# Mutating an antibody Fv against a DUF4326 protein

The target is a DUF4326 domain-containing protein from Pseudomonadota: MTPQRIVLSRRAGFDLQALSHALNGLPAQSVARPGRWGNPFTIDDVVAELGVDGAKAQAEAVARYSRWVRGELVMERAPPALEEIRAALAGRNLACWCKAGTPCHADTLIALANA

The starting Fv, numbered sequentially along each chain: VH: EVQLVESGGGLVQPGGSLRLSCAASGFTFSDSGMNWVRQAPGKGLEWVGEIESKNDGGTTHYAESVKGRFTISRDDSKNSLYLQMNSLKTEDTAVYYCARDTLSGYNVGGGDIGMDPWGQGTTVTVSS VL: DIVMTQTPLSLSVTPGQPASISCKSSQSLLFSDGDTYLNWVLQKPGQSPQRLIYEVSNRASGVPDRFSGSGSGTDFTLKISRVEAEDVGVYYCMQAPDGYTFGQGTKLEIK

Folding the sequences together gives this model.
């Protein structure tokens, strides 16, 4: 049972926990903004700063998140501690609105929580 | 700065057709879903429908009151959103706004679901 | 369809005084991911709508901290701690993501 990403959907009939259990028997946890596990680095901010398209901005926002959570990038808000990430997110599928196959901070959190 | 500008409103008779446009600037239009919302004179806001970004499948969804009569489309090369309105009724009289959907196809960690910004509106009057 | 009901529909407030607007939904707005996508929108006189609050309690960019949102399930509240003249207009709650639905609006006026 390997934790995986789940893509949230706003279409009728979507049930996150049912989908997660059907996938691999694991419970799910949303890591989307503005919850505590959300990525504070937004596409809009990266586009405004760098003038890049949305795909490049998404990749950059996720890269910034990875550096931030590892203590390599400092901002006013401190990242969740590694111990908190493991305690809350280990063994759970992580859900976000990011499309399948695109960069997402959920991948960073899966790796950190289950290492 | 992000801007949305509607156009194409006017006076039309019941049963007629009209096409509205919404010109977008200041953001990557192709990455965003878009909405149409209307406001009848002296009334509140009513969602008309949406179109997803092409990367999210480009599908459209409509309020029941307009389904089958209205069609939303987009042209990403022109940063433009359209509303084709057919078989117009007097109750379609309203100011029509376009609005950017905050849930985009490249929505990194964001669960923000809503509309921001909104355009200035264009007035449609359906009258004999 | 989810019905959004606002109270009061009209509110007259002396500048500097607090204001509170209630929004109730016909069914729970708790989405299956554990989040609630309740928005508040303001339409000032002669202007297009603008977003104030998203996901119950988060202020949109540029919105003063005198605005706050709260609630869960079916019951939600927008509060203005000290009303200013620029706050006049019509306030709408809006549910998402199950087809966007607005409340009837609450008109706020200055006494």

All structures and effects on binding here are computational predictions, not measurements.

## The heavy CDR3 loop

Here's the takeaway for heavy V108Y: predicted binding holds steady. Both residues make a backbone hydrogen bond to target R33 and lie against target I43 and Q58. Tyrosine trades target A61 for C98 and adds a hydrogen bond to Q58, for no net benefit. The starting design remains the reference, the best design so far, on which each variant is built.

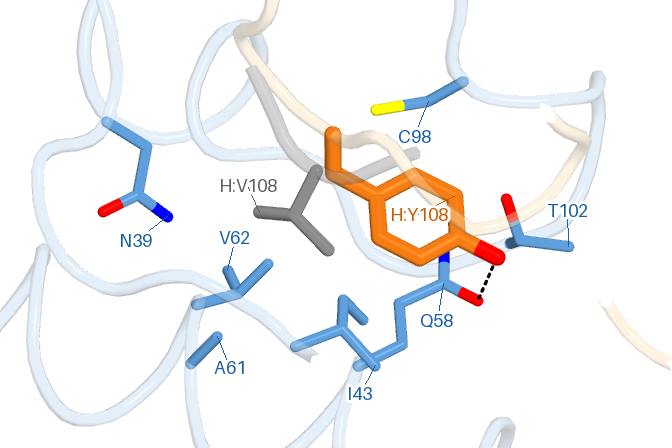
Heavy V108Y near target I43, Q58, A61 and C98, with the old side chain gray, the new one orange and target residues blue. Dashes in these pictures mark polar contacts in a single prediction; a bond that most other predictions lack is treated as absent in the text.

The heavy G109E substitution is neutral for predicted affinity. Glutamate keeps the backbone hydrogen bond to target R33 and adds packing and a salt bridge with it. The contacts don't explain why this earns nothing, and glycine stays.

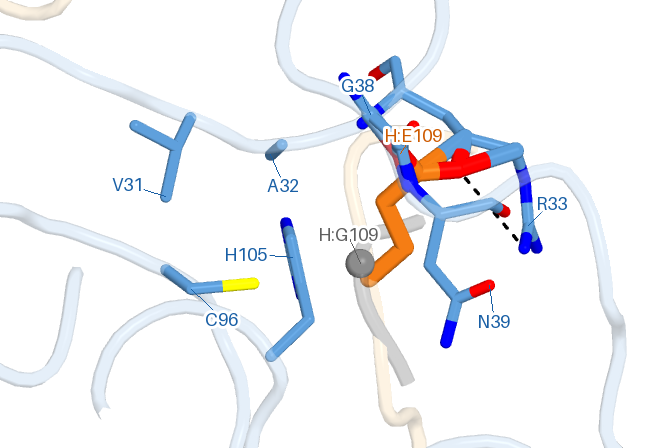
Heavy G109E with target A32, R33 and N39.

With heavy D112Y, modelled affinity is about level. Aspartate only grazes target R33, and tyrosine finds no lasting partner. Heavy G109 and G111 lose their backbone bonds to that arginine, while heavy D56 gains contact with target K99. The mutation is not kept.

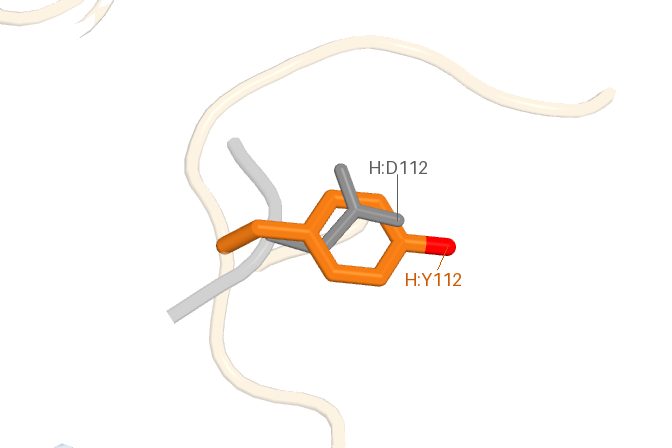
Heavy D112Y, with no target residue close enough to be drawn.

## Light CDR1 and the heavy-chain loops

Heavy E52R with light Y37I is a predicted regression from the reference. Heavy E52 originally brushes target R11, and light Y37 rests on target W97. The variant cannot be placed reliably on the target. A positive charge beside an arginine could hurt, as could losing an aromatic ring, but the pair doesn't separate the two.

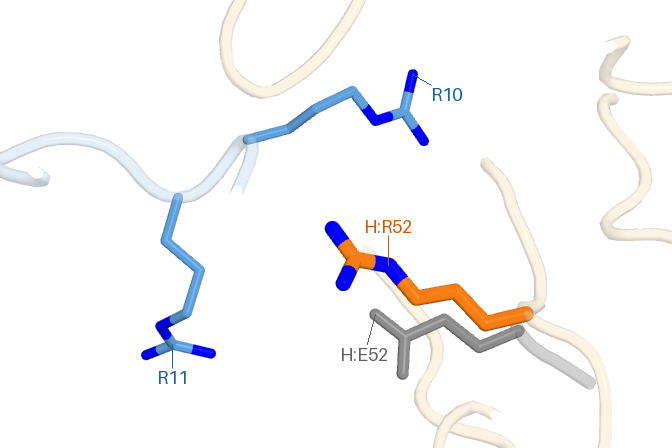
Heavy E52R with target R10 and R11.

The verdict on light S32K is that predicted binding deteriorates. Serine fits against target D15 and L16 and hydrogen-bonds to the L16 backbone. Lysine might seem a natural partner for the aspartate, but no dependable binding geometry emerges. This spot probably needs a short side chain that can reach the backbone.

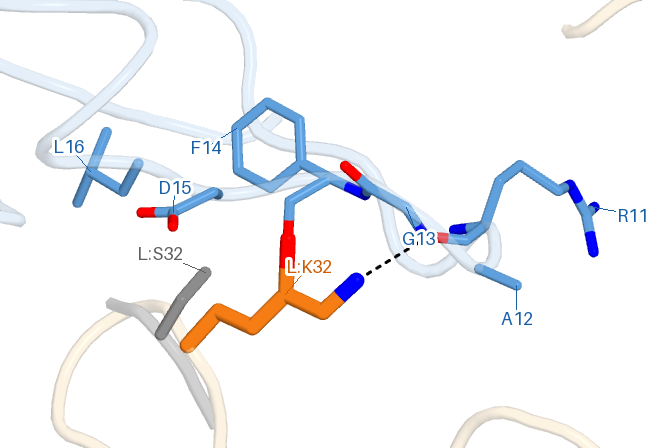
Light S32K with target F14, D15 and L16.

The light F31M substitution leaves expected affinity about the same. Phenylalanine packs against target F14 and W97, whereas methionine holds no consistent contact. Light D98 picks up target A12, which may compensate. The reference keeps its phenylalanine.

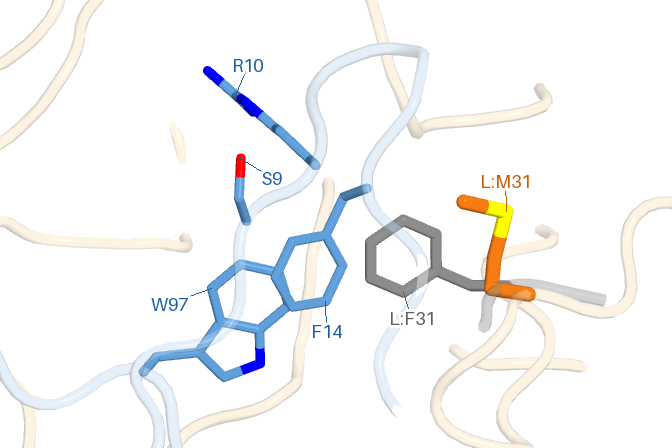
Light F31M with target F14 and W97.

When heavy D56L and heavy L103T go in together, computed affinity falls. In the reference, heavy D56 is just within reach of target K99, and heavy L103 lies on target W97. The variant has no trustworthy pose to inspect. Losing either an acid near the lysine or hydrophobic cover for the tryptophan could be responsible.

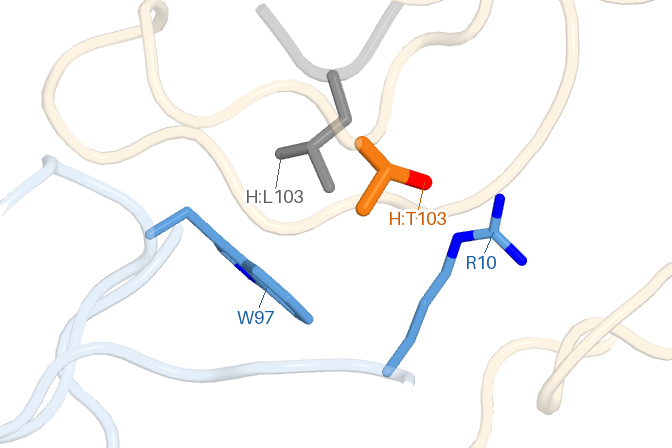
Heavy L103T with target R10 and W97.

## Heavy CDR3 and its light-chain neighbours

Heavy V108D is a large predicted improvement and becomes the reference. Aspartate keeps the backbone hydrogen bond to target R33 and adds a salt bridge to it. Its packing shifts from target I43, Q58 and A61 to T42 and I43, and it hydrogen-bonds to the I43 backbone. Next door, heavy N107 gains a backbone hydrogen bond to target Q58. A compact, less greasy residue may let the loop settle better, though the contacts cannot say how much the charge matters.

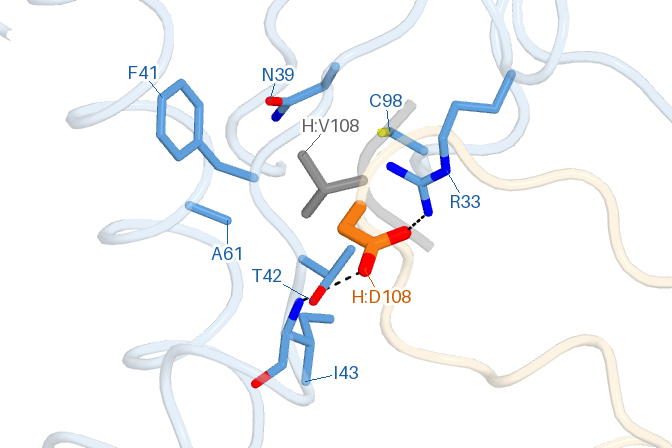
Heavy V108D with target R33, T42 and I43.

For heavy I113V with light Y37F, the upshot is weaker predicted binding. Isoleucine spans target R10 and W97, while the shorter valine hardly reaches R10. Phenylalanine still packs on target W97 but lacks the hydroxyl for tyrosine's hydrogen bond to it. Each conservative mutation removes an interaction, so either could be at fault.

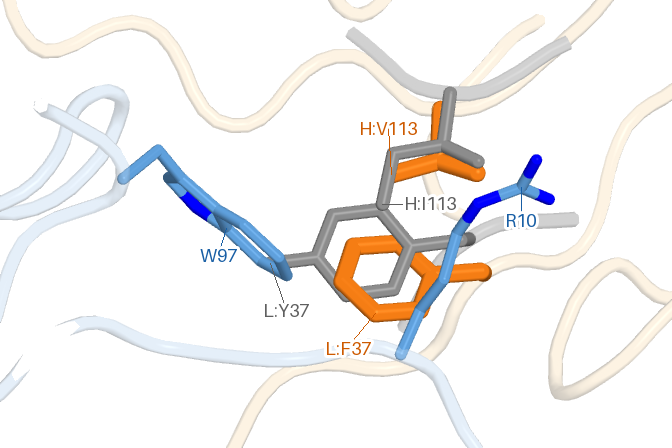
Heavy I113V and light Y37F with target R10 and W97.

The heavy D108H substitution sharply reduces predicted affinity. Aspartate's contacts with target R33, T42 and I43 vanish, leaving a glancing touch on target C98. Heavy N107 gains a hydrogen bond to target R33 but loses Q58 and W97, and heavy Y106 leaves target G54. The ring apparently cannot sit where aspartate does and disturbs its neighbours.

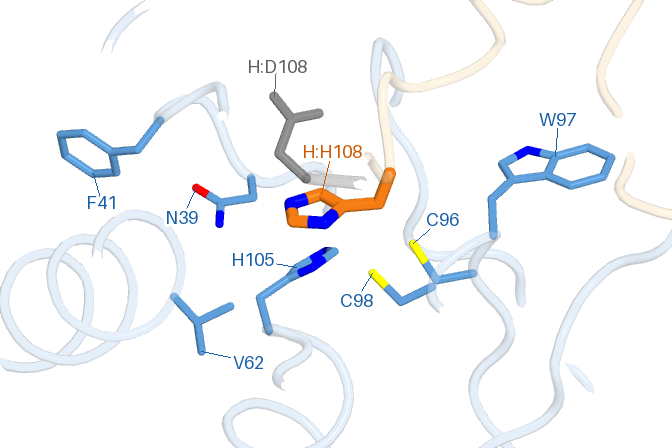
Heavy D108H with target F41, W97 and C98.

Through light D33S, modelled affinity rises, and the mutation is carried forward. Both side chains contact target L8, so the visible differences lie elsewhere. Light D98 gains a backbone hydrogen bond with target R10 and contact with R11, heavy D56 meets target K99, and heavy L103 loses target R10. A neutral serine is plausibly easier to place against leucine than a carboxylate, which is costly to strip of water.

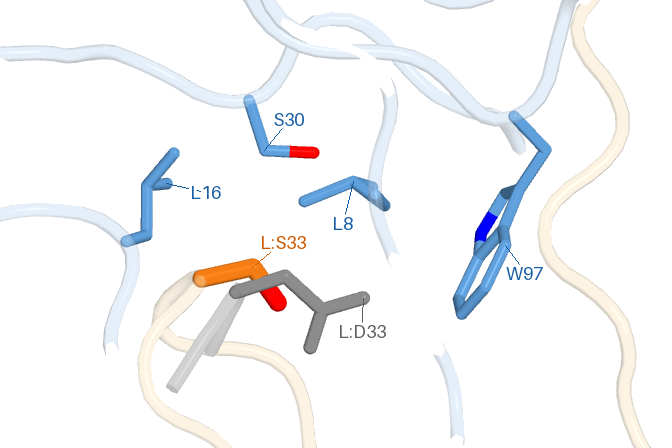
Light D33S with target L8, L16, S30 and W97.

Heavy N107L marks a large predicted drop from the reference. Leucine retains asparagine's backbone bond to target Q58 and its packing on target W97 and C98, so local contacts don't explain the result. Further off, light D98 loses its hold on target R10, R11 and A12, while heavy R100 pairs with target D44 and heavy Y106 meets target Q58. That suggests a shift in how the whole Fv sits.

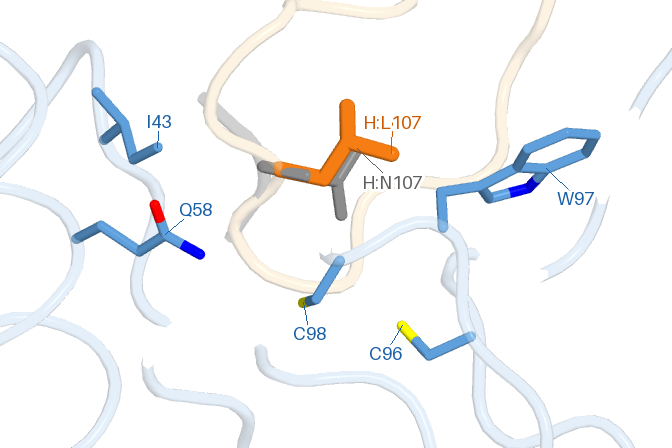
Heavy N107L with target Q58, W97 and C98.

The bottom line for light S32T with light Y37N is that predicted binding deteriorates badly. Threonine keeps the bond to the target L16 backbone but loses target D15, and asparagine gives up tyrosine's contact with target W97. Light P97 also loses its backbone bond to target R10. New contacts from heavy E52 to target R11 and heavy I113 to target R10 don't rescue it. Every variant replacing light Y37 so far does worse, but always alongside another mutation.

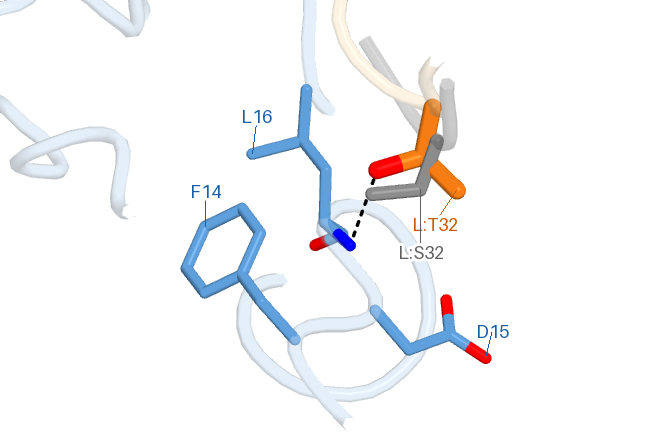
Light S32T with target F14, D15 and L16.

The heavy D101W substitution greatly lowers expected affinity. A salt bridge with target R10 gives way to simple packing. Heavy E52 takes over pairing with that arginine, but heavy E50 loses its salt bridge to target R11, heavy H61 stops packing there, and heavy D56 leaves target K99. Lost charge and added bulk probably both contribute.

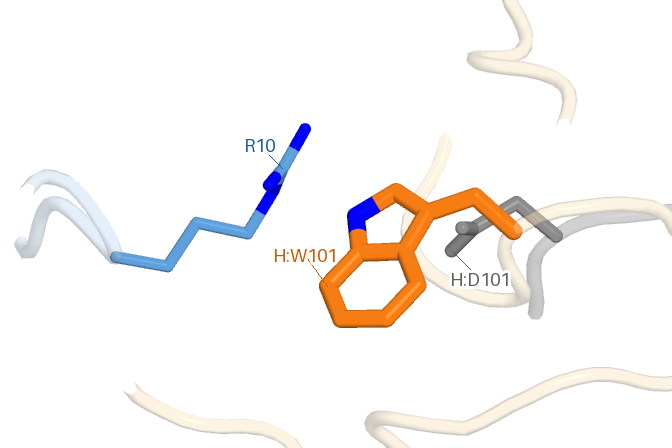
Heavy D101W with target R10.

## Around target R33 and P34

With light Y54W and light E55A, predicted affinity rises, and both join the reference. Tyrosine at this framework position has no stable contact, whereas the larger tryptophan reaches target P34. Alanine largely gives up the glutamate's contact with that proline, and heavy D56 no longer packs on target K99. Aromatic rings pack well against proline, which may explain the gain, although removing the glutamate could matter too.

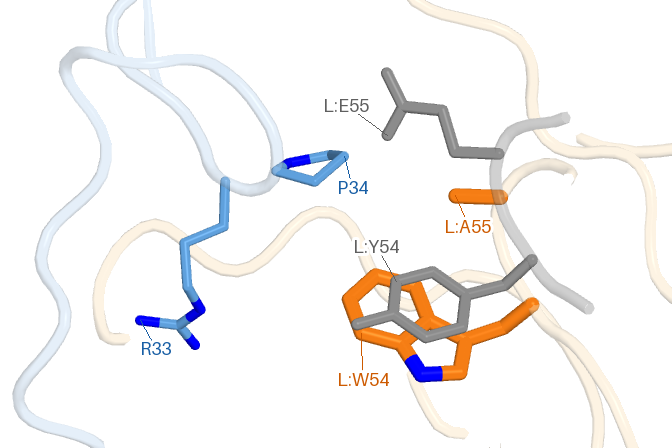
Light Y54W and light E55A with target R33 and P34.

Heavy D108G brings no real predicted change from the reference, so aspartate stays. Glycine loses the salt bridge to target R33 and the contacts with target T42 and I43, but its backbone bonds to target R33 and Q58. Heavy N107 adds hydrogen bonds to target R33 and W97, and heavy Y106 reaches target Q58. The salt bridge therefore looks replaceable when a flexible backbone can supply other bonds.

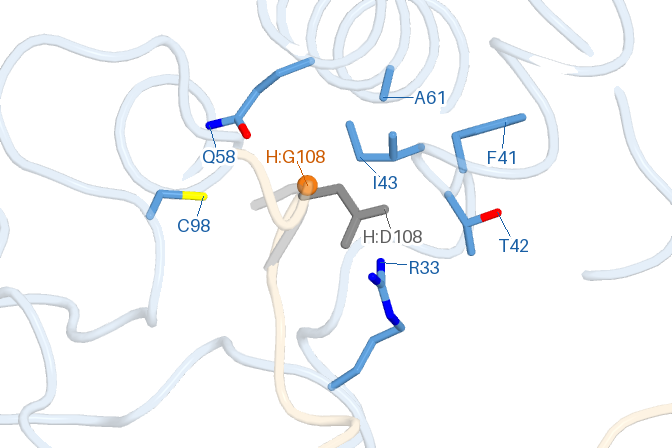
Heavy D108G with target R33, T42, I43 and Q58.

## The whole interface

The best design carries heavy V108D with light D33S, Y54W and E55A, and is predicted to bind far better than the start: VH: EVQLVESGGGLVQPGGSLRLSCAASGFTFSDSGMNWVRQAPGKGLEWVGEIESKNDGGTTHYAESVKGRFTISRDDSKNSLYLQMNSLKTEDTAVYYCARDTLSGYNDGGGDIGMDPWGQGTTVTVSS VL: DIVMTQTPLSLSVTPGQPASISCKSSQSLLFSSGDTYLNWVLQKPGQSPQRLIWAVSNRASGVPDRFSGSGSGTDFTLKISRVEAEDVGVYYCMQAPDGYTFGQGTKLEIK

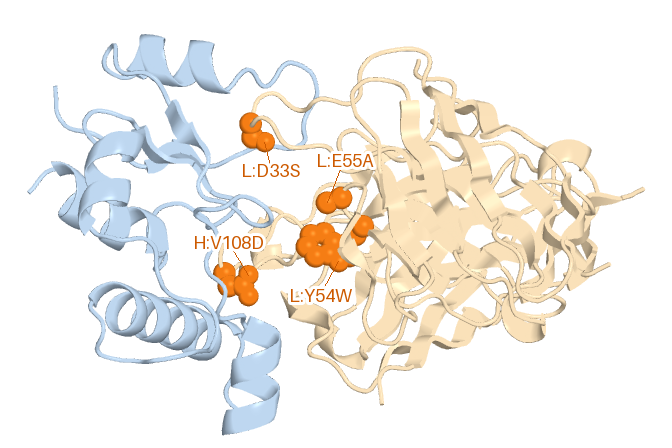
The final complex, with the target pale blue, the binder pale orange and side chains that differ from the start as orange spheres.

The predictions favor acids facing the target's basic residues: heavy D101 for target R10, heavy E50 for target R11 and heavy D56 for target K99. Of these, only heavy D101 is tested alone, and a bulky aromatic there is very costly. In the same loop they favor asparagine over leucine at heavy 107, and aspartate or glycine at heavy 108 over valine or a ring. Heavy G109 and G111 hold target R33 through their backbones, and an extra salt bridge from heavy 109 adds nothing.

Around target W97, the preferred designs keep hydrophobic heavy L103 and I113 and the ring and hydroxyl of light Y37, although that evidence comes from paired mutations. Light 31 tolerates methionine. Small, neutral serines suit light 32 and 33, where lysine and aspartate respectively do worse. Beside target P34, the predictions favor tryptophan at light 54 together with alanine at light 55.